# An antibody Fv against an IrrE N-terminal-like domain

The surface covered on this Bacillales IrrE N-terminal-like domain-containing protein comprises an exposed strand, neighbouring helices and loops rich in acidic residues.

Target: MPNEIKVGGMIYSVVEKEAVIIDDDRNHAGKCNYTECQIELLSSLNPLRKEQTFFHELTHAILYEAGYMYDEHDEDLVDRFAIVAHQVFKDNWSNDVAVDVTMTYGGEEVSRKVHVTGSRL

Starting Fv: VH: QVQLQQSGAEVKKPGESLKISCKGSGYTFTSYYIGWVRQMPGKGLEWMGIINPRNSNTRYSPSFQGQVTISADKSISTAYMQWSSLKASDTAMYYCARDTGGYTEESSGSSVGAFGIWGQGTMVTVSS VL: DIQMTQSPSTLSASVGDRVTITCRASQSDFYYFAWYQQKPGKAPKLLIYQAIFLQSGVPSRFSGSESGTEFTLTISSLQPDDFATYYCQQNLFLRYTFGQGTKLEIK

The predicted pose of the binder on its target:
């Protein structure tokens, strides 16, 4: 995970914590704090879940910096967007740039990466 | 203290309508999803649906789509489940439960996909 | 909806035993996974979220694990208070599915 990420005109720090708390509730996988410009991730998440949670919180940061108030972020939309955005990033703008090719195969969708060397975020 | 307080037990006849309630307190009601879970006597838990109280967007389990109506009145921090015409097979315990997501004016959190806070349940009995 | 297969349906055990309850998901995707305890006449209580993390206030004798589509709840040393019904649950895109339940009974 990066230590920070630029979102519009702001720089958000990215930190891992043993507990992620909102309203005294410790049952959060991640948190986007707009006042401190900080993304918190639960440190005990496995790596893939942590990456997914990062994209979830990044989506909140993007919406906020795009002018949507905190209470205008539909969590179902955010979650769906973040899952696909995570896949798009992994397939196209990781250390190995990949184009995700999705096919229907035996009644299931099958995705494969086609690697192109040299691109990064 | 975070609580979900449900309305009292109901004894009804087939064909009658019913609306049961789930009132949230101790937290910002519009910041968390409210789910509904049915438990028929002696049976397991069945997810029925979920509502975003901020905008009233709902999602139903396919088994319950068209069978019940889930709604919320955010002005009084209350979610509802409603039947237009009860059947004997609707006899069950009904729980509301809060998803573990949340946000404030300062921050938004992500759900862990679990129900961390449960109401006490509303027993609905439908018999002739 | 995604199917959950929970096993066993009933488990008899003695105080002090180590017990294991298993759930299998029908698909291998980005699921949020939880375990619940329910006693007769009471609402369910969240024990484990994200497959392995203890909810606040849950005794450390409870633990969860995941491997592929298989999820396990373990109680390392049963106490009298642990005799109850246990449910697994998964969530994807705000759609929730519970397992059929495991009734843990005193032997």
């Amino acid at each position: 995970m990066p230590n920070e990420i630029k979102v519009g005109g702001m720089i958000y720090s990215v930190v891992e914590k043993e507990a992620v708390i909102i309203d005294d509730d410790r049952n959060h996988a991640g948190k986007c704090n707009y006042t401190e410009c900080q993304i918190e991730l639960l440190s005990s998440l496995n790596p893939l879940r942590k990456e997914q949670t990062f994209f979830h919180e990044l989506t909140h940061a993007i919406l906020y910096e795009a002018g949507y108030m905190y209470d205008e972020h539909d969590e179902d939309l955010v979650d769906r967007f973040a899952i696909v955005a995570h896949q798009v990033f992994k397939d196209n703008w990781s250390n190995d740039v990949a184009v995700d090719v999705t096919m229907t195969y035996g009644g299931e969708e099958v995705s494969r990466k086609v690697h192109v060397t040299g691109s990064r975020l | 203290q975070v609580q979900l307080q449900q309305s009292g037990a109901e004894v009804k006849k087939p064909g009658e309508s019913l609306k049961i309630s789930c009132k949230g307190s101790g937290y910002t009601f519009t910041s968390y999803y409210i789910g509904w879970v049915r438990q028929m006597p002696g049976k397991g838990l069945e997810w029925m649906g979920i509502i975003n109280p901020r905008n009233s967007n709902t999602r139903y389990s396919p088994s319950f789509q068209g069978q019940v109506t889930i709604s919320a009145d955010k002005s009084i921090s209350t979610a509802y489940m409603q039947w237009s015409s009860l059947k004997a097979s609707d006899t069950a315990m009904y729980y509301c439960a809060r998803d573990t997501g949340g946000y404030t004016e300062e921050s938004s959190g992500s759900s862990v996909g679990a129900f961390g806070i449960w109401g006490q349940g509303t027993m609905v009995t439908v018999s002739s | 909806d995604i199917q959950m297969t929970q096993s066993p349906s009933t488990l008899s055990a003695s105080v002090g035993d180590r017990v294991t309850i298993t759930c299998r998901a029908s698909q291998s995707d980005f699921y949020y996974f939880a375990w619940y305890q329910q006693k007769p006449g009471k609402a369910p209580k969240l024990l484990i979220y994200q497959a392995i993390f203890l909810q606040s206030g849950v005794p450390s004798r409870f633990s969860g694990s995941e491997s592929g589509t298989e999820f396990t709840l373990t109680i390392s040393s049963l106490q009298p208070d642990d005799f109850a019904t246990y449910y697994c649950q998964q969530n994807l895109f705000l759609r929730y599915t519970f397992g059929q339940g495991t009734k843990l009974e005193i032997k």

Structures and outcomes alike come from computation, not experiment. Numbering is sequential along each chain; binder residues are marked VH or VL, and unmarked residues are the target's. Each mutant is compared with the baseline, the best design so far, and its substitutions are kept only if it improves on it.

## VH Thr100→Pro

VH Thr100, in CDR-H3, rests against Asn27. The predicted takeaway is that binding deteriorates. No reliable pose emerges; proline, which restricts the backbone and lacks an amide hydrogen, may distort the loop.

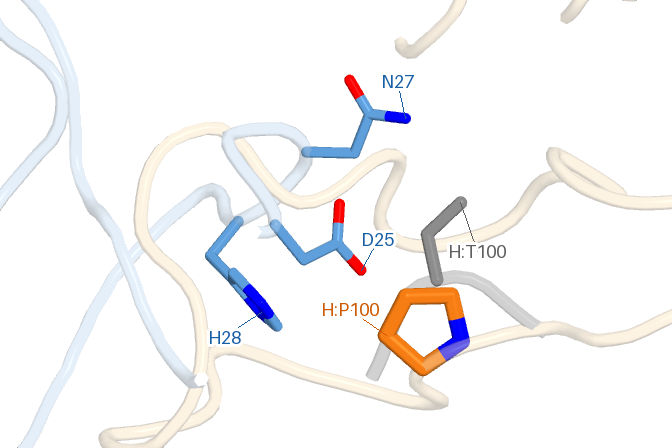
VH Thr100→Pro overlaid on the baseline pose near Asp25, Asn27 and His28, with the old side chain gray, the new orange and target residues blue. Only one of the repeated predictions is pictured each time, with dashes for its possible hydrogen bonds; the text follows the consensus of the predictions, so the two can differ.

## VH Arg54→Gly / VL Tyr32→Phe

VH Arg54 (CDR-H2) lies against Asp71, while VL Tyr32 (CDR-L1) grazes Arg49 and Asp79. The mutant should bind about as well as the baseline. Neither new residue makes a steady contact, but VH Asn55 gains a hydrogen bond to the Asp71 backbone, perhaps compensating.

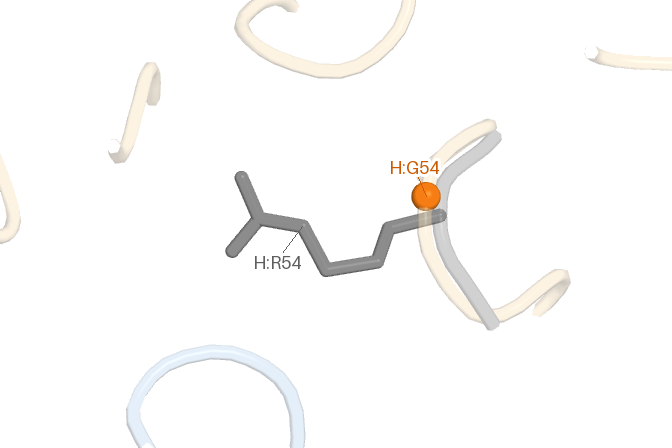
VH Arg54→Gly, with the old binder overlaid on the new pose and no target residue close enough to draw.

## VH Thr28→Ile / VH Thr104→Tyr / VL Phe30→Ser

VH Thr28 brushes Asp23, VH Thr104 brushes Ile22, Asp23 and Tyr70, and VL Phe30 packs against Ile83. The model suggests lower affinity. The pose is uncertain; lost hydrophobic packing and crowding around VH 104 are both plausible causes.

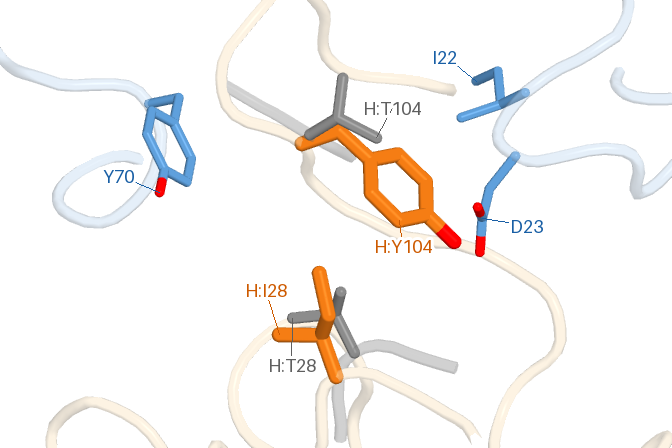
VH Thr104→Tyr and VH Thr28→Ile with Ile22, Asp23 and Tyr70.

## VH Asn55→His

VH Asn55 has no lasting contact in the baseline. Following the substitution, the target is expected to be bound about equally well. Histidine hydrogen-bonds to the Asp71 backbone, but such a bond may do little more than replace one to water.

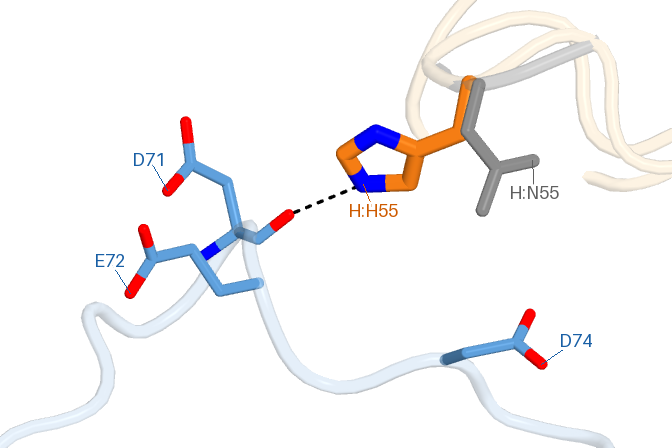
VH Asn55→His with Asp71, Glu72 and Asp74.

## VH Ser108→Lys / VH Ser110→Asp

These CDR-H3 serines pair with the target's strand through their backbones, VH Ser108 with Cys32 and VH Ser110 with Gly30. The former also hydrogen-bonds to Tyr34 and touches His60; the latter bonds to Glu57 and touches His56. In the prediction, binding deteriorates, and no dependable pose is found. Lysine may be too long, and aspartate may be repelled by Glu57.

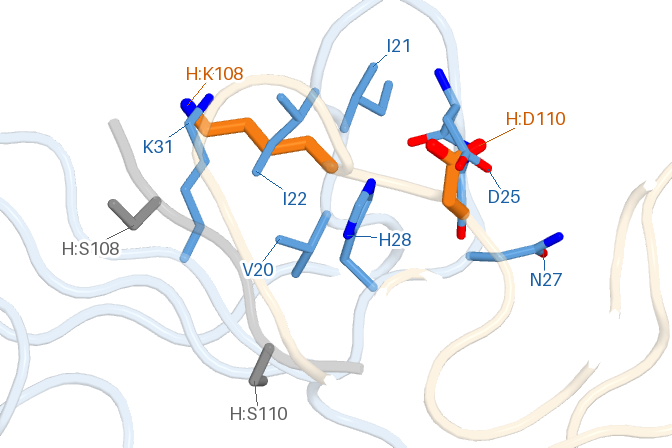
VH Ser108→Lys and VH Ser110→Asp overlaid on the baseline pose, with Ile22, Asn27, His28 and Lys31.

## VL Phe93→Leu

VL Phe93 (CDR-L3) covers Arg80 and Ile83. The mutant should bind much as the baseline does. Leucine retains only Ile83, suggesting that a smaller hydrophobic group suffices.

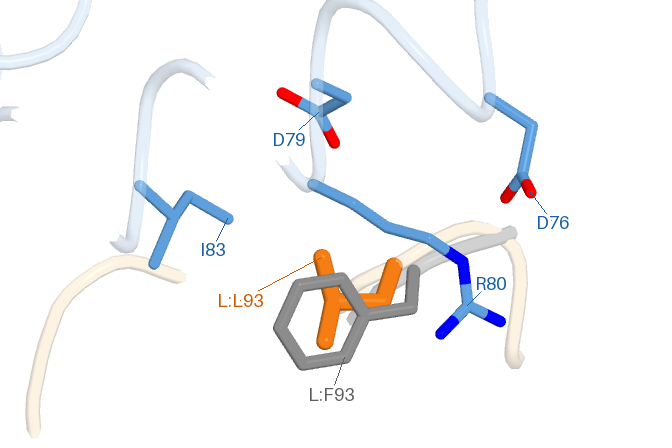
VL Phe93→Leu with Asp79, Arg80 and Ile83.

## VH Ser110→Tyr / VH Val112→Phe

VH Ser110 sits by Gly30, His56 and Glu57, and VH Val112 against His28 and Ala29. The model suggests higher affinity, making this the new baseline. Tyrosine extends the backbone pairing to Ala29, packs along Thr53 and His56, and hydrogen-bonds to Asp79. Phenylalanine adds Asn27 and Leu42 to the valine's contacts. Both probably fill vacant space, though their contributions cannot be separated.

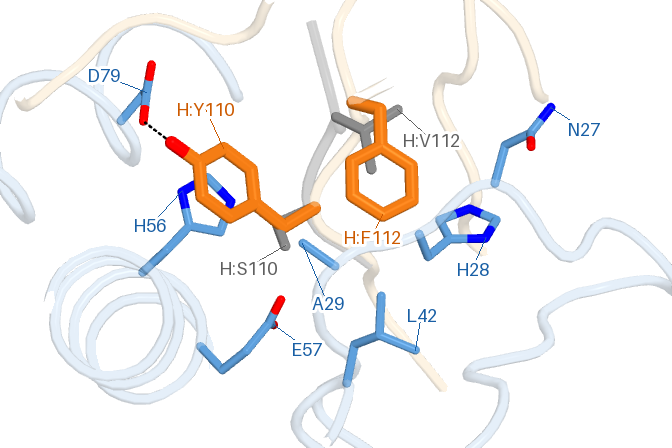
VH Ser110→Tyr and VH Val112→Phe with Asn27, Ala29, Leu42, His56 and Asp79.

## VH Tyr110→Trp

VH Tyr110 lies along Thr53 and His56, its hydroxyl reaching Asp79. Following the substitution, the target is predicted to be bound less well. Tryptophan keeps the backbone pairing and adds packing on Gln52, but loses the Asp79 hydrogen bond. Extra bulk apparently cannot replace that polar link.

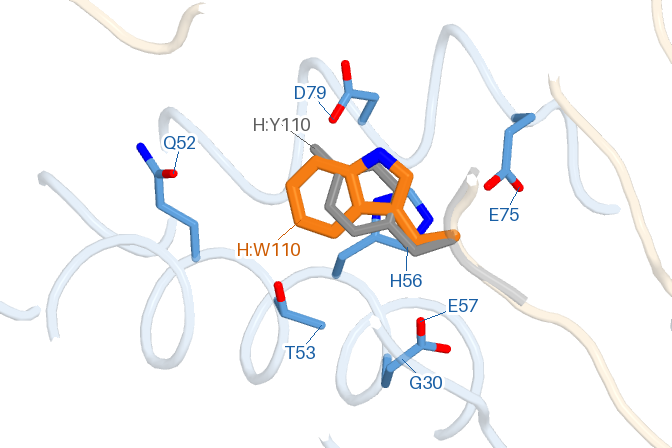
VH Tyr110→Trp with Gln52, Thr53, His56 and Asp79.

## VH Arg98→Tyr / VH Ser107→Thr / VL Phe93→Met

VH Arg98, initially salt-bridged to Asp25, now only skims it. VH Ser107 touches Lys31, and VL Phe93 covers Asp79, Arg80 and Ile83. The computed takeaway is poorer binding. Without a trustworthy pose, the cause remains unassigned.

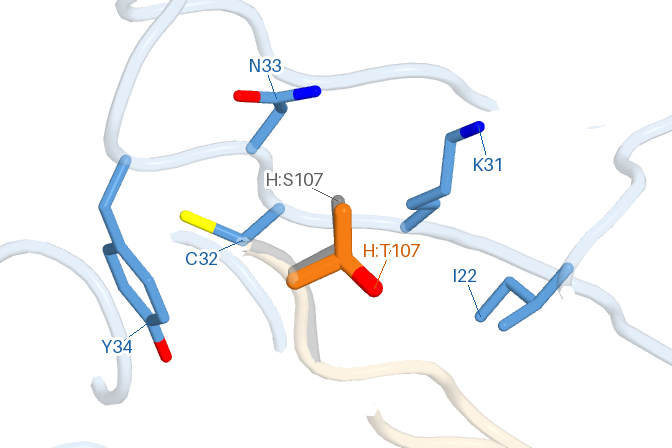
VH Ser107→Thr with Lys31, Cys32 and Asn33.

## VH Thr104→Ser / VH Tyr110→Ser / VL Asp29→Ser

VH Thr104 lightly touches Ile22, Asp23 and Tyr70, VH Tyr110 bonds to Asp79, and VL Asp29 has no stable partner. The mutant should bind less tightly than the baseline. Its pose is unresolved, but a serine at VH 110 is presumably too short to reach Asp79; the other substitutions may also contribute.

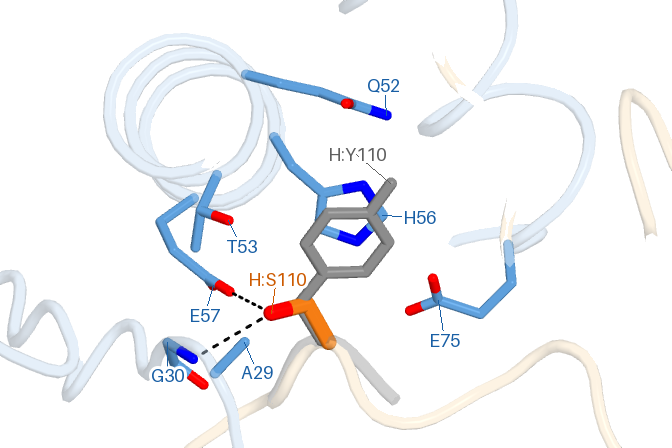
VH Tyr110→Ser with Thr53, His56 and Glu57.

## VH Glu106→Asp

VH Glu106 pairs with Tyr34, backbone to backbone. The model suggests essentially unchanged affinity. Aspartate preserves both pairing and charge, which probably explains why the shortening is tolerated.

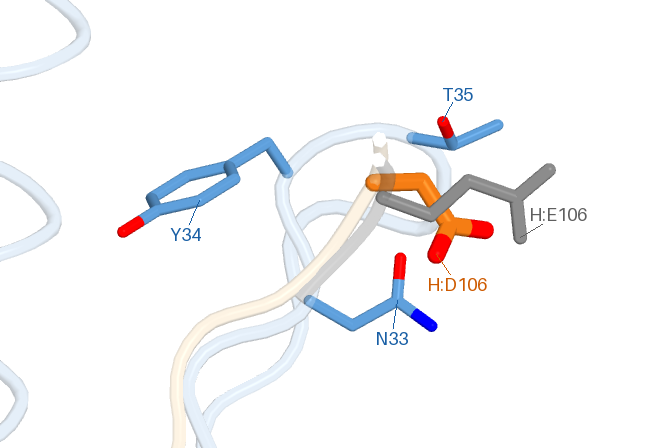
VH Glu106→Asp with Asn33, Tyr34 and Thr35.

## VH Tyr103→Val / VH Thr104→Ile / VH Glu106→Met

VH Tyr103 packs against Tyr70 and Asp71, VH Thr104 borders Ile22, Asp23 and Tyr70, and VH Glu106 pairs with Tyr34. Following these substitutions, predicted binding is far worse. No convincing pose forms. Losing the aromatic ring and making this polar stretch hydrophobic may both matter.

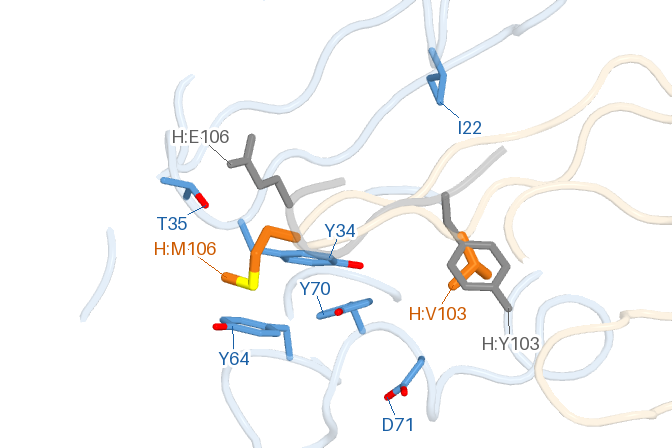
VH Glu106→Met and VH Tyr103→Val with Tyr34, Tyr70 and Asp71.

## VH Tyr33→Ile / VH Glu105→Arg / VL Phe30→Trp

VH Tyr33 (CDR-H1) leans on Glu75, VH Glu105 on Tyr70, and VL Phe30 on Gln52, Ile83 and Gln87. The modelled takeaway is that binding deteriorates. The placement is unreliable; isoleucine may forfeit the Glu75 contact, or tryptophan may crowd the helices.

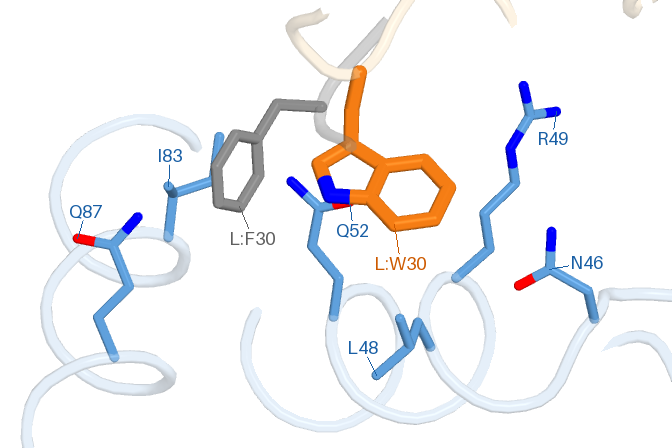
VL Phe30→Trp with Gln52, Ile83 and Gln87.

## VH Glu105→Arg / VH Tyr110→Arg / VL Phe53→Pro

VH Glu105 touches Tyr70, VH Tyr110 bonds to Asp79, and VL Phe53 (CDR-L2) covers Leu42 and Ser44. The mutant should bind more tightly, and becomes the baseline. VH Arg110 keeps the backbone pairing, hydrogen-bonds to Gln52 and Thr53, and forms a salt bridge with Asp79. VH Arg105 still meets Tyr70, while VL Pro53 retains only Leu42. The salt bridge and added positive charge plausibly suit this acidic surface, although no substitution is tested alone.

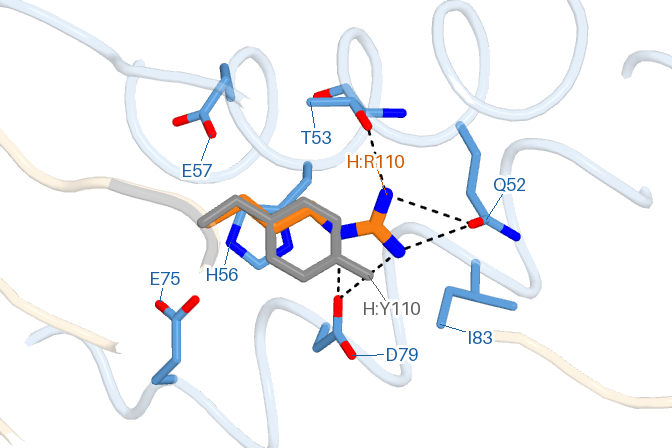
VH Tyr110→Arg with Gln52, Thr53, His56 and Asp79.

## VH Thr104→Ser

VH Thr104 makes glancing contact with Ile22, Asp23 and Tyr70. The model suggests lower affinity. Serine loses the touch on Ile22, which seems too little to explain the drop; threonine's branching may also steady the loop.

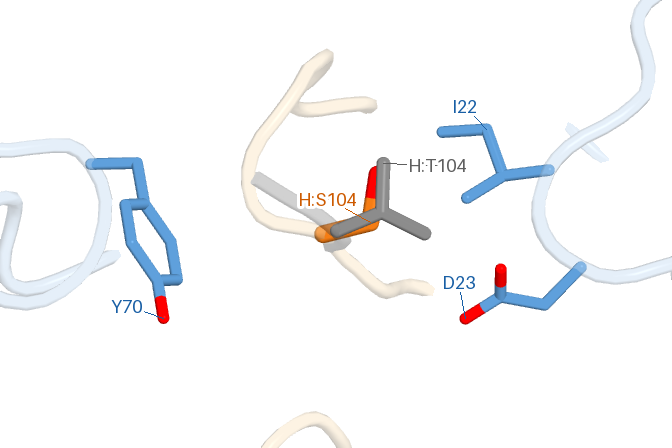
VH Thr104→Ser with Ile22, Asp23 and Tyr70.

## VL Tyr32→Phe

In the current baseline, VL Tyr32 hydrogen-bonds to Asp79. Following the substitution, the target is expected to be bound better, and the baseline advances. Phenylalanine packs against Ala29 and Arg49, while new hydrogen bonds join VH Tyr32 to Asp23, VH Asp99 to Asn27 and VH Thr100 to His28.

The same substitution gives no net gain alongside VH Arg54→Gly, before VH Arg110 is present. With arginine engaging Asp79, the hydroxyl may be dispensable, and removing it may let the ring settle better.

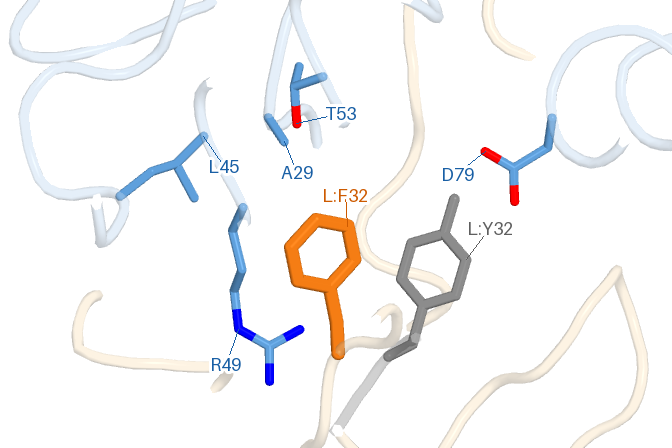
VL Tyr32→Phe with Ala29, Arg49 and Asp79.

## VH Ser108→Leu

VH Ser108 pairs with Cys32, hydrogen-bonds to Tyr34 and nestles against His60. The predicted takeaway is that binding deteriorates sharply. Leucine keeps the backbone pairing and reaches Tyr70 and His73, but the Tyr34 bond disappears, as do the bonds from VH Asp99 and VH Thr100. Together with the lysine-containing mutant, this suggests a tight polar site where bulk disturbs the loop.

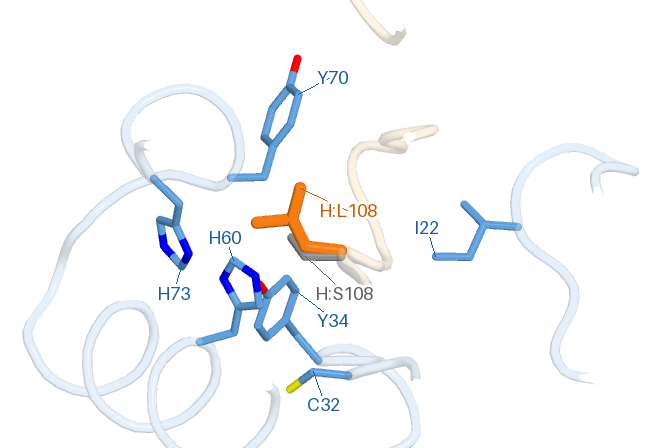
VH Ser108→Leu with Tyr34, His60, Tyr70 and His73.

## What the target asks of a binder

The best design carries VH Glu105→Arg / VH Ser110→Arg / VH Val112→Phe / VL Tyr32→Phe / VL Phe53→Pro. It is predicted to bind far better than the starting Fv, with a confidently modelled interface.

Final Fv: VH: QVQLQQSGAEVKKPGESLKISCKGSGYTFTSYYIGWVRQMPGKGLEWMGIINPRNSNTRYSPSFQGQVTISADKSISTAYMQWSSLKASDTAMYYCARDTGGYTRESSGRSFGAFGIWGQGTMVTVSS VL: DIQMTQSPSTLSASVGDRVTITCRASQSDFYFFAWYQQKPGKAPKLLIYQAIPLQSGVPSRFSGSESGTEFTLTISSLQPDDFATYYCQQNLFLRYTFGQGTKLEIK

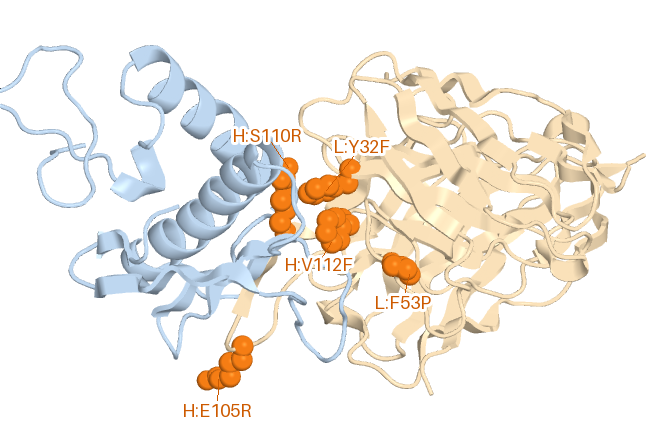
The final complex, with the target pale blue, the binder pale orange and side chains that differ from the start as orange spheres.

The predictions favor a CDR-H3 whose backbone pairs with the target from Asn27 to Tyr34, through VH 106, 108, 110 and 112. Its side chains have distinct needs: a small polar serine at VH 108, threonine at VH 104, and a long hydrogen-bond donor reaching Asp79 from VH 110. The best design uses arginine there, with phenylalanine at VH 112 covering Ala29, Leu42 and Leu45.

Around this loop, the model favors phenylalanine at VL 32 when VH Arg110 is present. It also retains hydrophobic cover of Ile83 by VL 30 and VL 93, VH Tyr103 against Tyr70, and salt bridges from VH Arg59 to Asp76 and VL Glu66 to Arg49.

The predictions argue against proline at VH 100, serine at VH 104, bulk at VH 108 and tryptophan at VH 110. Less certainly, because they come with other substitutions, they also disfavor an acid at VH 110 and aliphatic replacements across VH 103, 104 and 106.